# A minibinder for 6-carboxy-5,6,7,8-tetrahydropterin synthase

Let's begin with an arginine. It sits in a loop of our target, bacterial 6-carboxy-5,6,7,8-tetrahydropterin synthase, offering a positive charge and a long flank to lean against. Nothing here has been tested at the bench: every structure and every effect on binding is a model's prediction.

Here is the target: MYKLSALQNFSSAHYLNDYNGDCARLHGHNWKVLVEVSAAKLDASGMAVDFKDLNEIAWKVIGKFDHQVINEIEPFKTINPTAENLARYFYEEIKNYLPDNVKMGKIGLWETEKYLVEYCEL

And here is the 92-residue starting binder: GEIEEVIELLRRVLAYLENGEPIPEELAEELAKYENSIGRMALHIARQLREEQAEDEAADLSPEEREERRRERVKQIIEFIDFAEDDLRRNQ

A model of the two together, with the target as the first chain:
């Protein structure tokens, strides 16, 4: 089993509503995303996946939020854009674009340099 | 460029907040002229802050409550200016 990872960054702002729905403040973050995938087989050239392809797939999903207010983009118009919800969203959407021989591994998401949220299926 | 101009307008907003003064509508109107994403975010923040200041004026707040809300607004603007400056550096 081979595990391959790509790192991506995007800059965006979001606000989080509390349980009362009170006015939430907009915060900007320079997010970092780890996209990990796995493959059991190599192709004829000895690659599990072309990293250029992996980066393109990841950015197709993640790039929609770059330089945006996340709350203005579905599904985050109705779902609170927490780091946990973003990580799950990135996982599920990227999984849909992977070729058959590549499986989704995990998403790591840094909202700030200090704190990491990981999402995976077990 | 335009992001630097937005940052300068945000520093003017910060000055009003630090002095406990209402943010002038003219600053929001100037921010509205920018079409870039940082400018649109800045406008969102400025409008929200002006609305909050108006709500505080109508509310029966203690001096301590007023000061705490002023500090929170100052913190938000400082953090957003830092974000905008980081974004500018990443695009240099």
């Amino acid at each position: 089993m081979y595990k391959l990872s790509a790192l991506q960054n995007f800059s965006s702002a979001h606000y989080l509503n509390d349980y009362n729905g009170d006015c939430a403040r907009l915060h900007g973050h320079n997010w970092k995303v780890l996209v990990e995938v796995s493959a059991a087989k190599l192709d004829a050239s000895g690659m599990a996946v072309d990293f250029k392809d992996l980066n393109e797939i990841a950015w197709k999903v993640i790039g929609k939020f770059d330089h945006q207010v996340i709350n203005e983009i579905e599904p985050f118009k109705t779902i609170n854009p927490t780091a946990e919800n973003l990580a799950r969203y990135f996982y599920e959407e990227i999984k849909n674009y992977l070729p058959d021989n590549v499986k989704m591994g995990k998403i790591g998401l840094w909202e700030t340099e200090k704190y990491l949220v990981e999402y995976c299926e077990l | 460029g335009e992001i630097e101009e937005v940052i300068e307008l945000l520093r003017r907003v910060l000055a009003y907040l630090e002095n406990g003064e209402p943010i002038p509508e003219e600053l929001a109107e100037e921010l509205a002229k920018y079409e870039n994403s940082i400018g649109r975010m800045a406008l969102h923040i400025a409008r929200q802050l002006r609305e909050e200041q108006a709500e505080d004026e109508a509310a029966d707040l203690s001096p301590e409550e007023r000061e705490e809300r002023r500090r929170e607004r100052v913190k938000q603007i400082i953090e957003f200016i830092d974000f905008a400056e980081d974004d500018l550096r990443r695009n240099q």

That arginine is the target's R25. Nearby are L26, the strand residues S11–A13 and H27–N30, and a loop carrying H67. The binder faces them mainly with helices 3 and 4. Each mutant is built on the running best and compared with it, and every swap is in the binder.

## Charges around R25

We start with E52Q. In helix 3, E52 forms a salt bridge with the target's R25. The swap is predicted to impair binding severely, and the model can no longer place the binder reliably. Glutamine keeps the shape but drops the charge, so the charge probably matters.

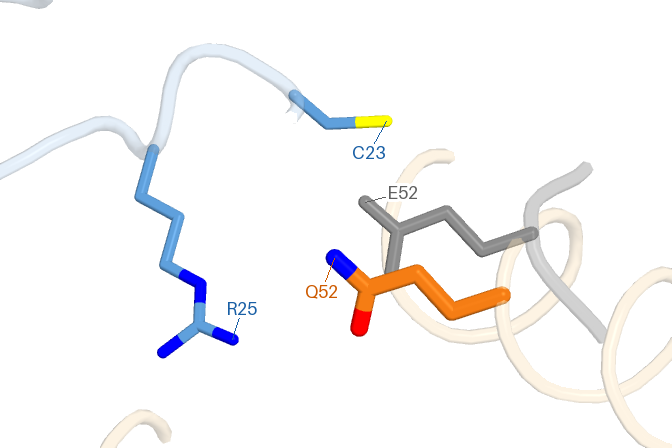
E52Q, with the old side chain in gray, the new one in orange and the target's C23 and R25 in blue. Dashes in these pictures mark polar contacts in a single prediction; the text goes by what most predictions agree on, which may be fewer bonds.

Next come R73E and D86P together, in helix 4. R73 lies near the like-charged R25, while D86 just grazes the target's N30. The pair is predicted to be very damaging, leaving no dependable complex. Proline may disrupt the helix, but we cannot separate the two effects.

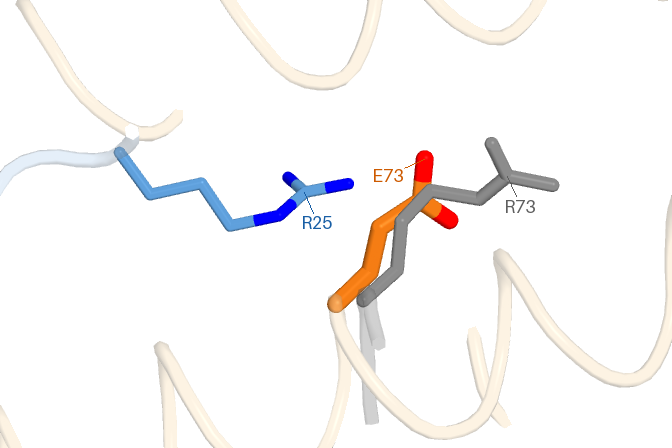
R73E beside the target's R25.

## Along helix 4 and across to helix 3

D87 rests against the target's H67 and hydrogen-bonds to it. We try D87A, which is predicted to be very harmful. The binder's placement becomes uncertain, plausibly because alanine has nothing to bond with.

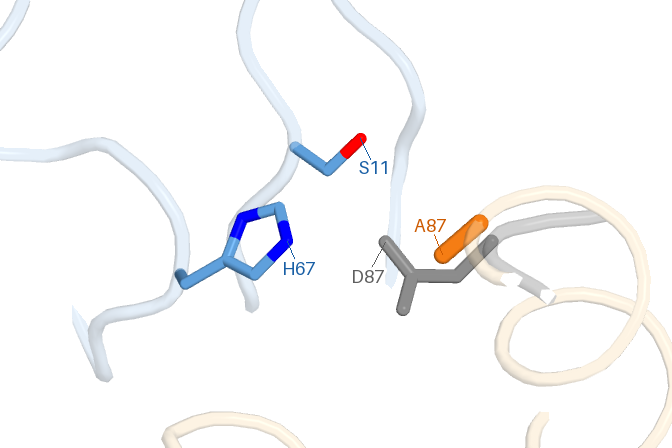
D87A with the target's S11 and H67.

D87S puts a hydroxyl at the same spot facing H67. This is predicted to impair binding sharply, again without a trustworthy arrangement. Serine may lack the necessary reach or charge.

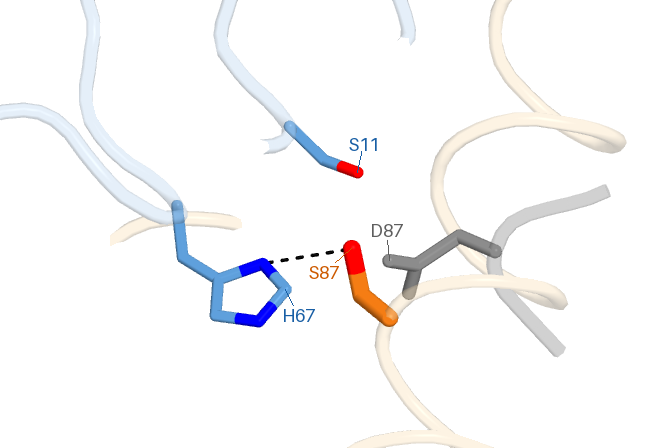
D87S with the target's S11 and H67.

Now R73Y replaces the positive charge near R25 with an aromatic ring. It is predicted to be harmful. The tyrosine does lie against R25, and the binder's E79 gains a hydrogen bond to the target's H27, so the contacts don't explain this result.

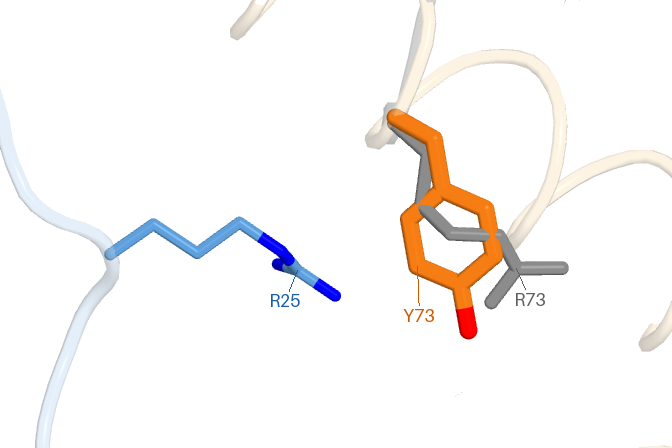
R73Y beside the target's R25.

With D87N, the aspartate bonded to H67 becomes an amide. The swap is predicted to be damaging, though less so than alanine or serine. Asparagine leaves H67 and bonds to the target's S11. Elsewhere, the binder's R40 gains a salt bridge to the target's E72, and its M41 meets S12. Together, these variants suggest that both aspartate's shape and its charge count.

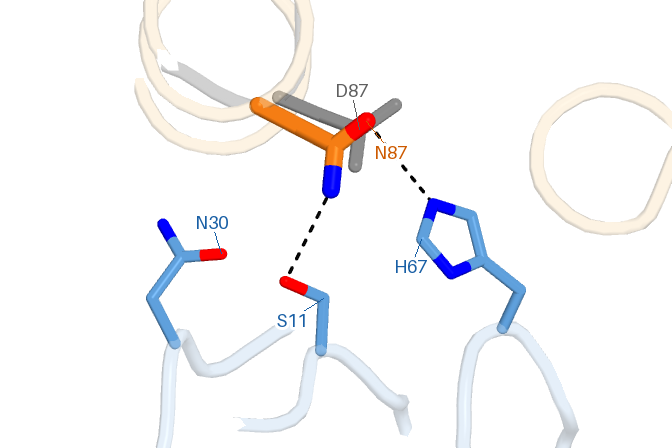
D87N among the target's S11, N30 and H67.

Then we have Q76R. Q76 lies along R25, hydrogen-bonding to it and to the backbone of the target's L26. Arginine here is predicted to impair binding greatly, and no convincing complex emerges. A longer, positive side chain probably clashes with R25.

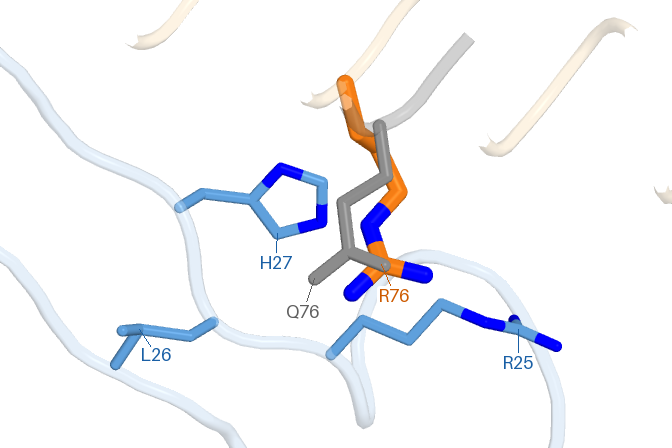
Q76R with the target's R25, L26 and H27.

Q48R, in helix 3, replaces a glutamine that touches the target's C23 and bonds to the backbone of A24. It is predicted to be highly damaging, with the docking left in doubt. Extra bulk and positive charge near R25 may again be responsible.

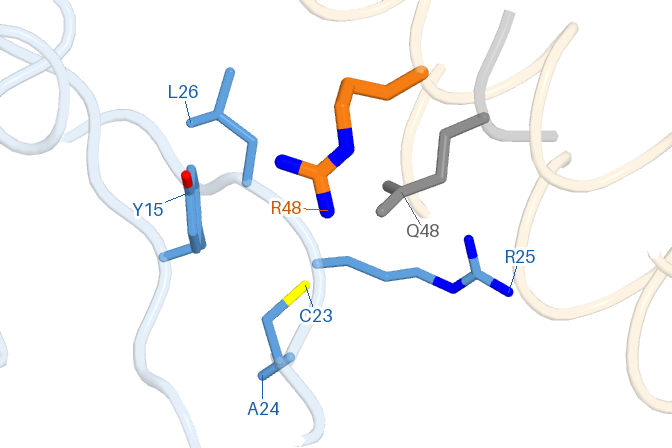
Q48R with the target's Y15 and C23 through L26.

## The strand surface

F83 lies across the target's S11, G28 and H29. What about F83W? This mutant is predicted to improve binding and becomes the running best. Tryptophan keeps those contacts, reaches S12 and hydrogen-bonds to N30, although the binder's R90 slips off N30. Since G28 has no side chain, there is probably room for a broad ring, and this one brings a hydrogen-bond donor.

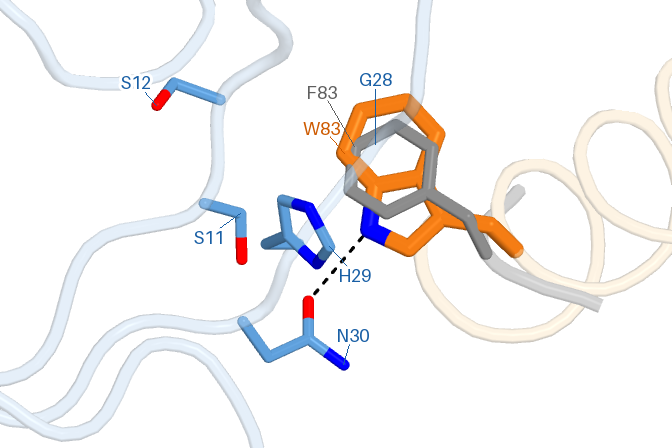
F83W over the target's S11, S12, G28, H29 and N30.

## The loop around L26

The next mutant combines H44V and Q76H. H44 now touches the target's Y15 and L26, and Q76 still bonds to R25 and the L26 backbone. The pair is predicted to be advantageous, so both go forward.

V44 touches only L26. H76 gives up the bond to R25 but lies against R25 and H27 and keeps the backbone bond. The binder's Q48 also bonds to the L26 backbone, while its M41 loses the target's V69. Valine may suit the greasy leucine, and histidine may fit where arginine did not, but neither can take the credit alone.

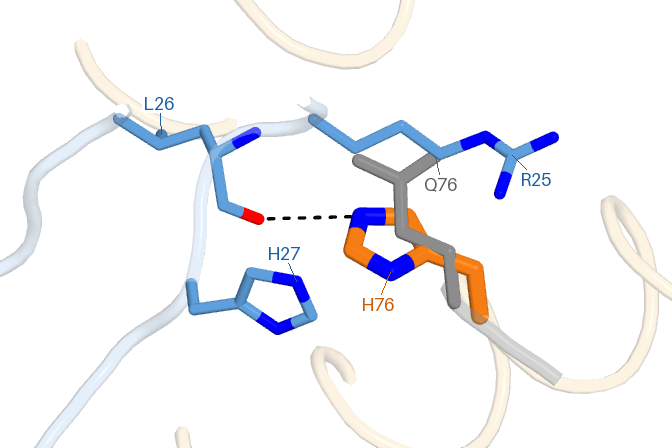
Q76H with the target's R25, L26 and H27.

Now E72S, at the binder's own E72. Initially salt-bridged to R25, this glutamate by now only brushes it. The swap is predicted to be helpful, and we keep it. Serine hydrogen-bonds to the target's D22 and R25, and its backbone bonds to R25 too. A small, neutral residue probably lets the helix approach a loop bearing both charges.

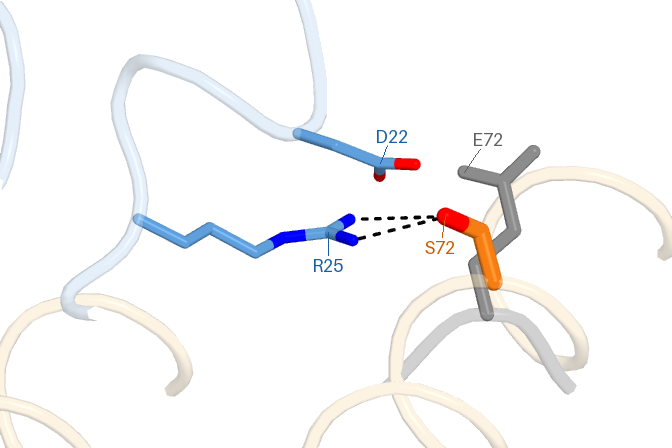
E72S with the target's D22 and R25.

## The middle of the interface

M41I changes a methionine nestled among the target's S12, A13, L26, H67 and Q68. Isoleucine is predicted to impair binding. It loses S12 and H67, and the binder's Q48 loses its bond to A24. The shorter, branched chain apparently cannot span this patch.

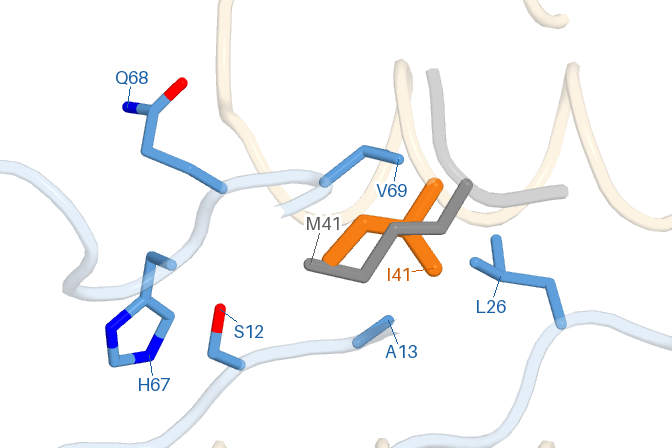
M41I among the target's S12, A13, L26, H67, Q68 and V69.

W83F restores phenylalanine where tryptophan covers the strands and bonds to N30. The reversal is predicted to be very harmful. Phenylalanine touches N30 without bonding and misses S12. In the binder, D87 gains a bond to S11, but Q48 and R90 lose theirs to A24 and N30, and R73 moves away from R25. This supports a role for tryptophan's breadth and donor.

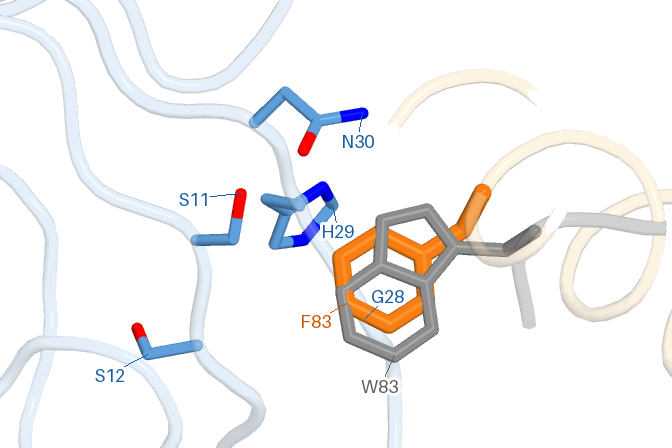
W83F over the target's S11, S12, G28, H29 and N30.

## The edges

I77L alters a helix 4 residue with no lasting target contact. It is predicted to be harmless, with no real gain, and is not kept. Leucine stays clear of the target too, which likely explains the tie.

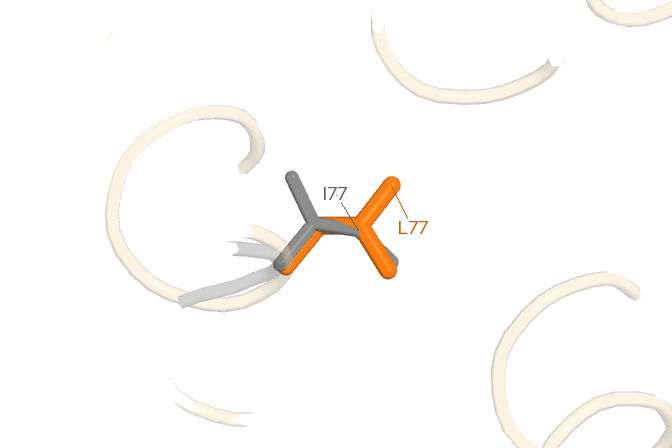
I77L, with no target residue close enough to draw.

L49Q replaces a leucine leaning on R25. The swap is predicted to be tolerated, and the running best stands. Glutamine makes no steady contact, and the binder's H76 loses touch with H27, so both contacts seem dispensable.

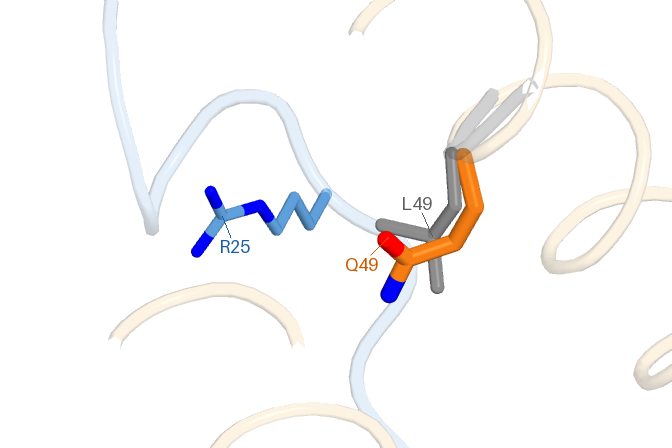
L49Q beside the target's R25.

S37G sits in the loop before helix 3, where serine touches the target's H67. Glycine is predicted to improve binding, and we carry it forward. It forms a backbone-to-backbone hydrogen bond with H67, while the binder's I38 reaches H67 and its M41 regains V69. Removing the side chain probably lets the backbones meet.

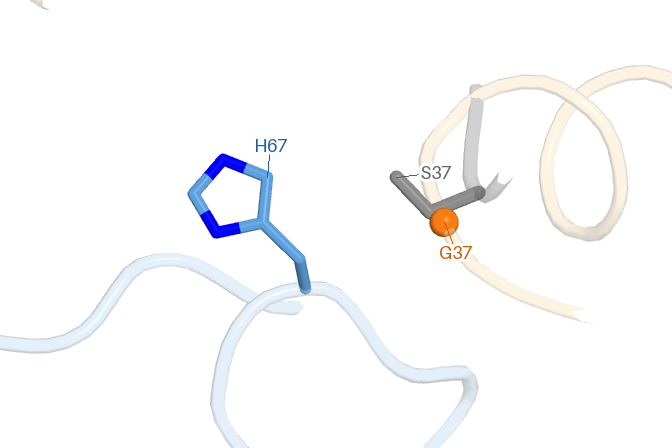
S37G beside the target's H67.

## What the target wants

The overall best carries S37G, H44V, E72S, Q76H and F83W. It is predicted to bind far better than the start, with a confidently modelled interface.

Its sequence is: GEIEEVIELLRRVLAYLENGEPIPEELAEELAKYENGIGRMALVIARQLREEQAEDEAADLSPEEREERRRSRVKHIIEFIDWAEDDLRRNQ

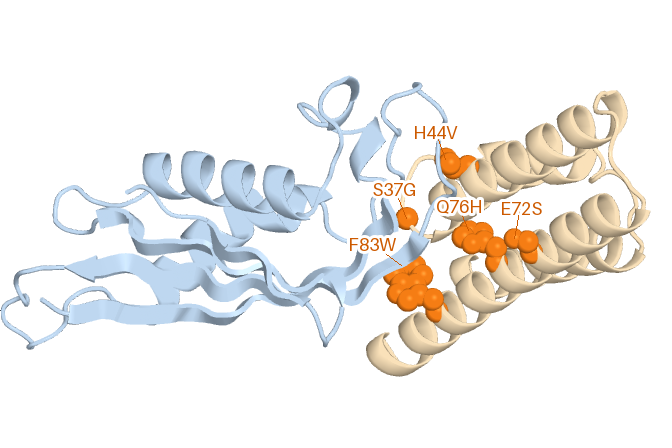
The final complex, with the target in pale blue, the binder in pale orange and side chains that differ from the start as orange spheres.

Around the target's R25 and L26, the predictions favor a negative charge at binder position 52, a small polar residue at 72 and glutamine at 48 to bond with the loop's backbone. They also favor V44 and H76, judged only as a pair. Over the strands they favor tryptophan at 83, and in the middle a long, flexible methionine at 41. At the target's H67, they favor aspartate at 87 and glycine at 37. Positions 49 and 77 appear more forgiving.

They argue against arginine at 48 or 76, neutral replacements at 52 or 87, isoleucine at 41, and the smaller ring at 83. Nor do they reward removing every like charge: R73 stays beside R25, and neither mutant that replaces it is predicted to help.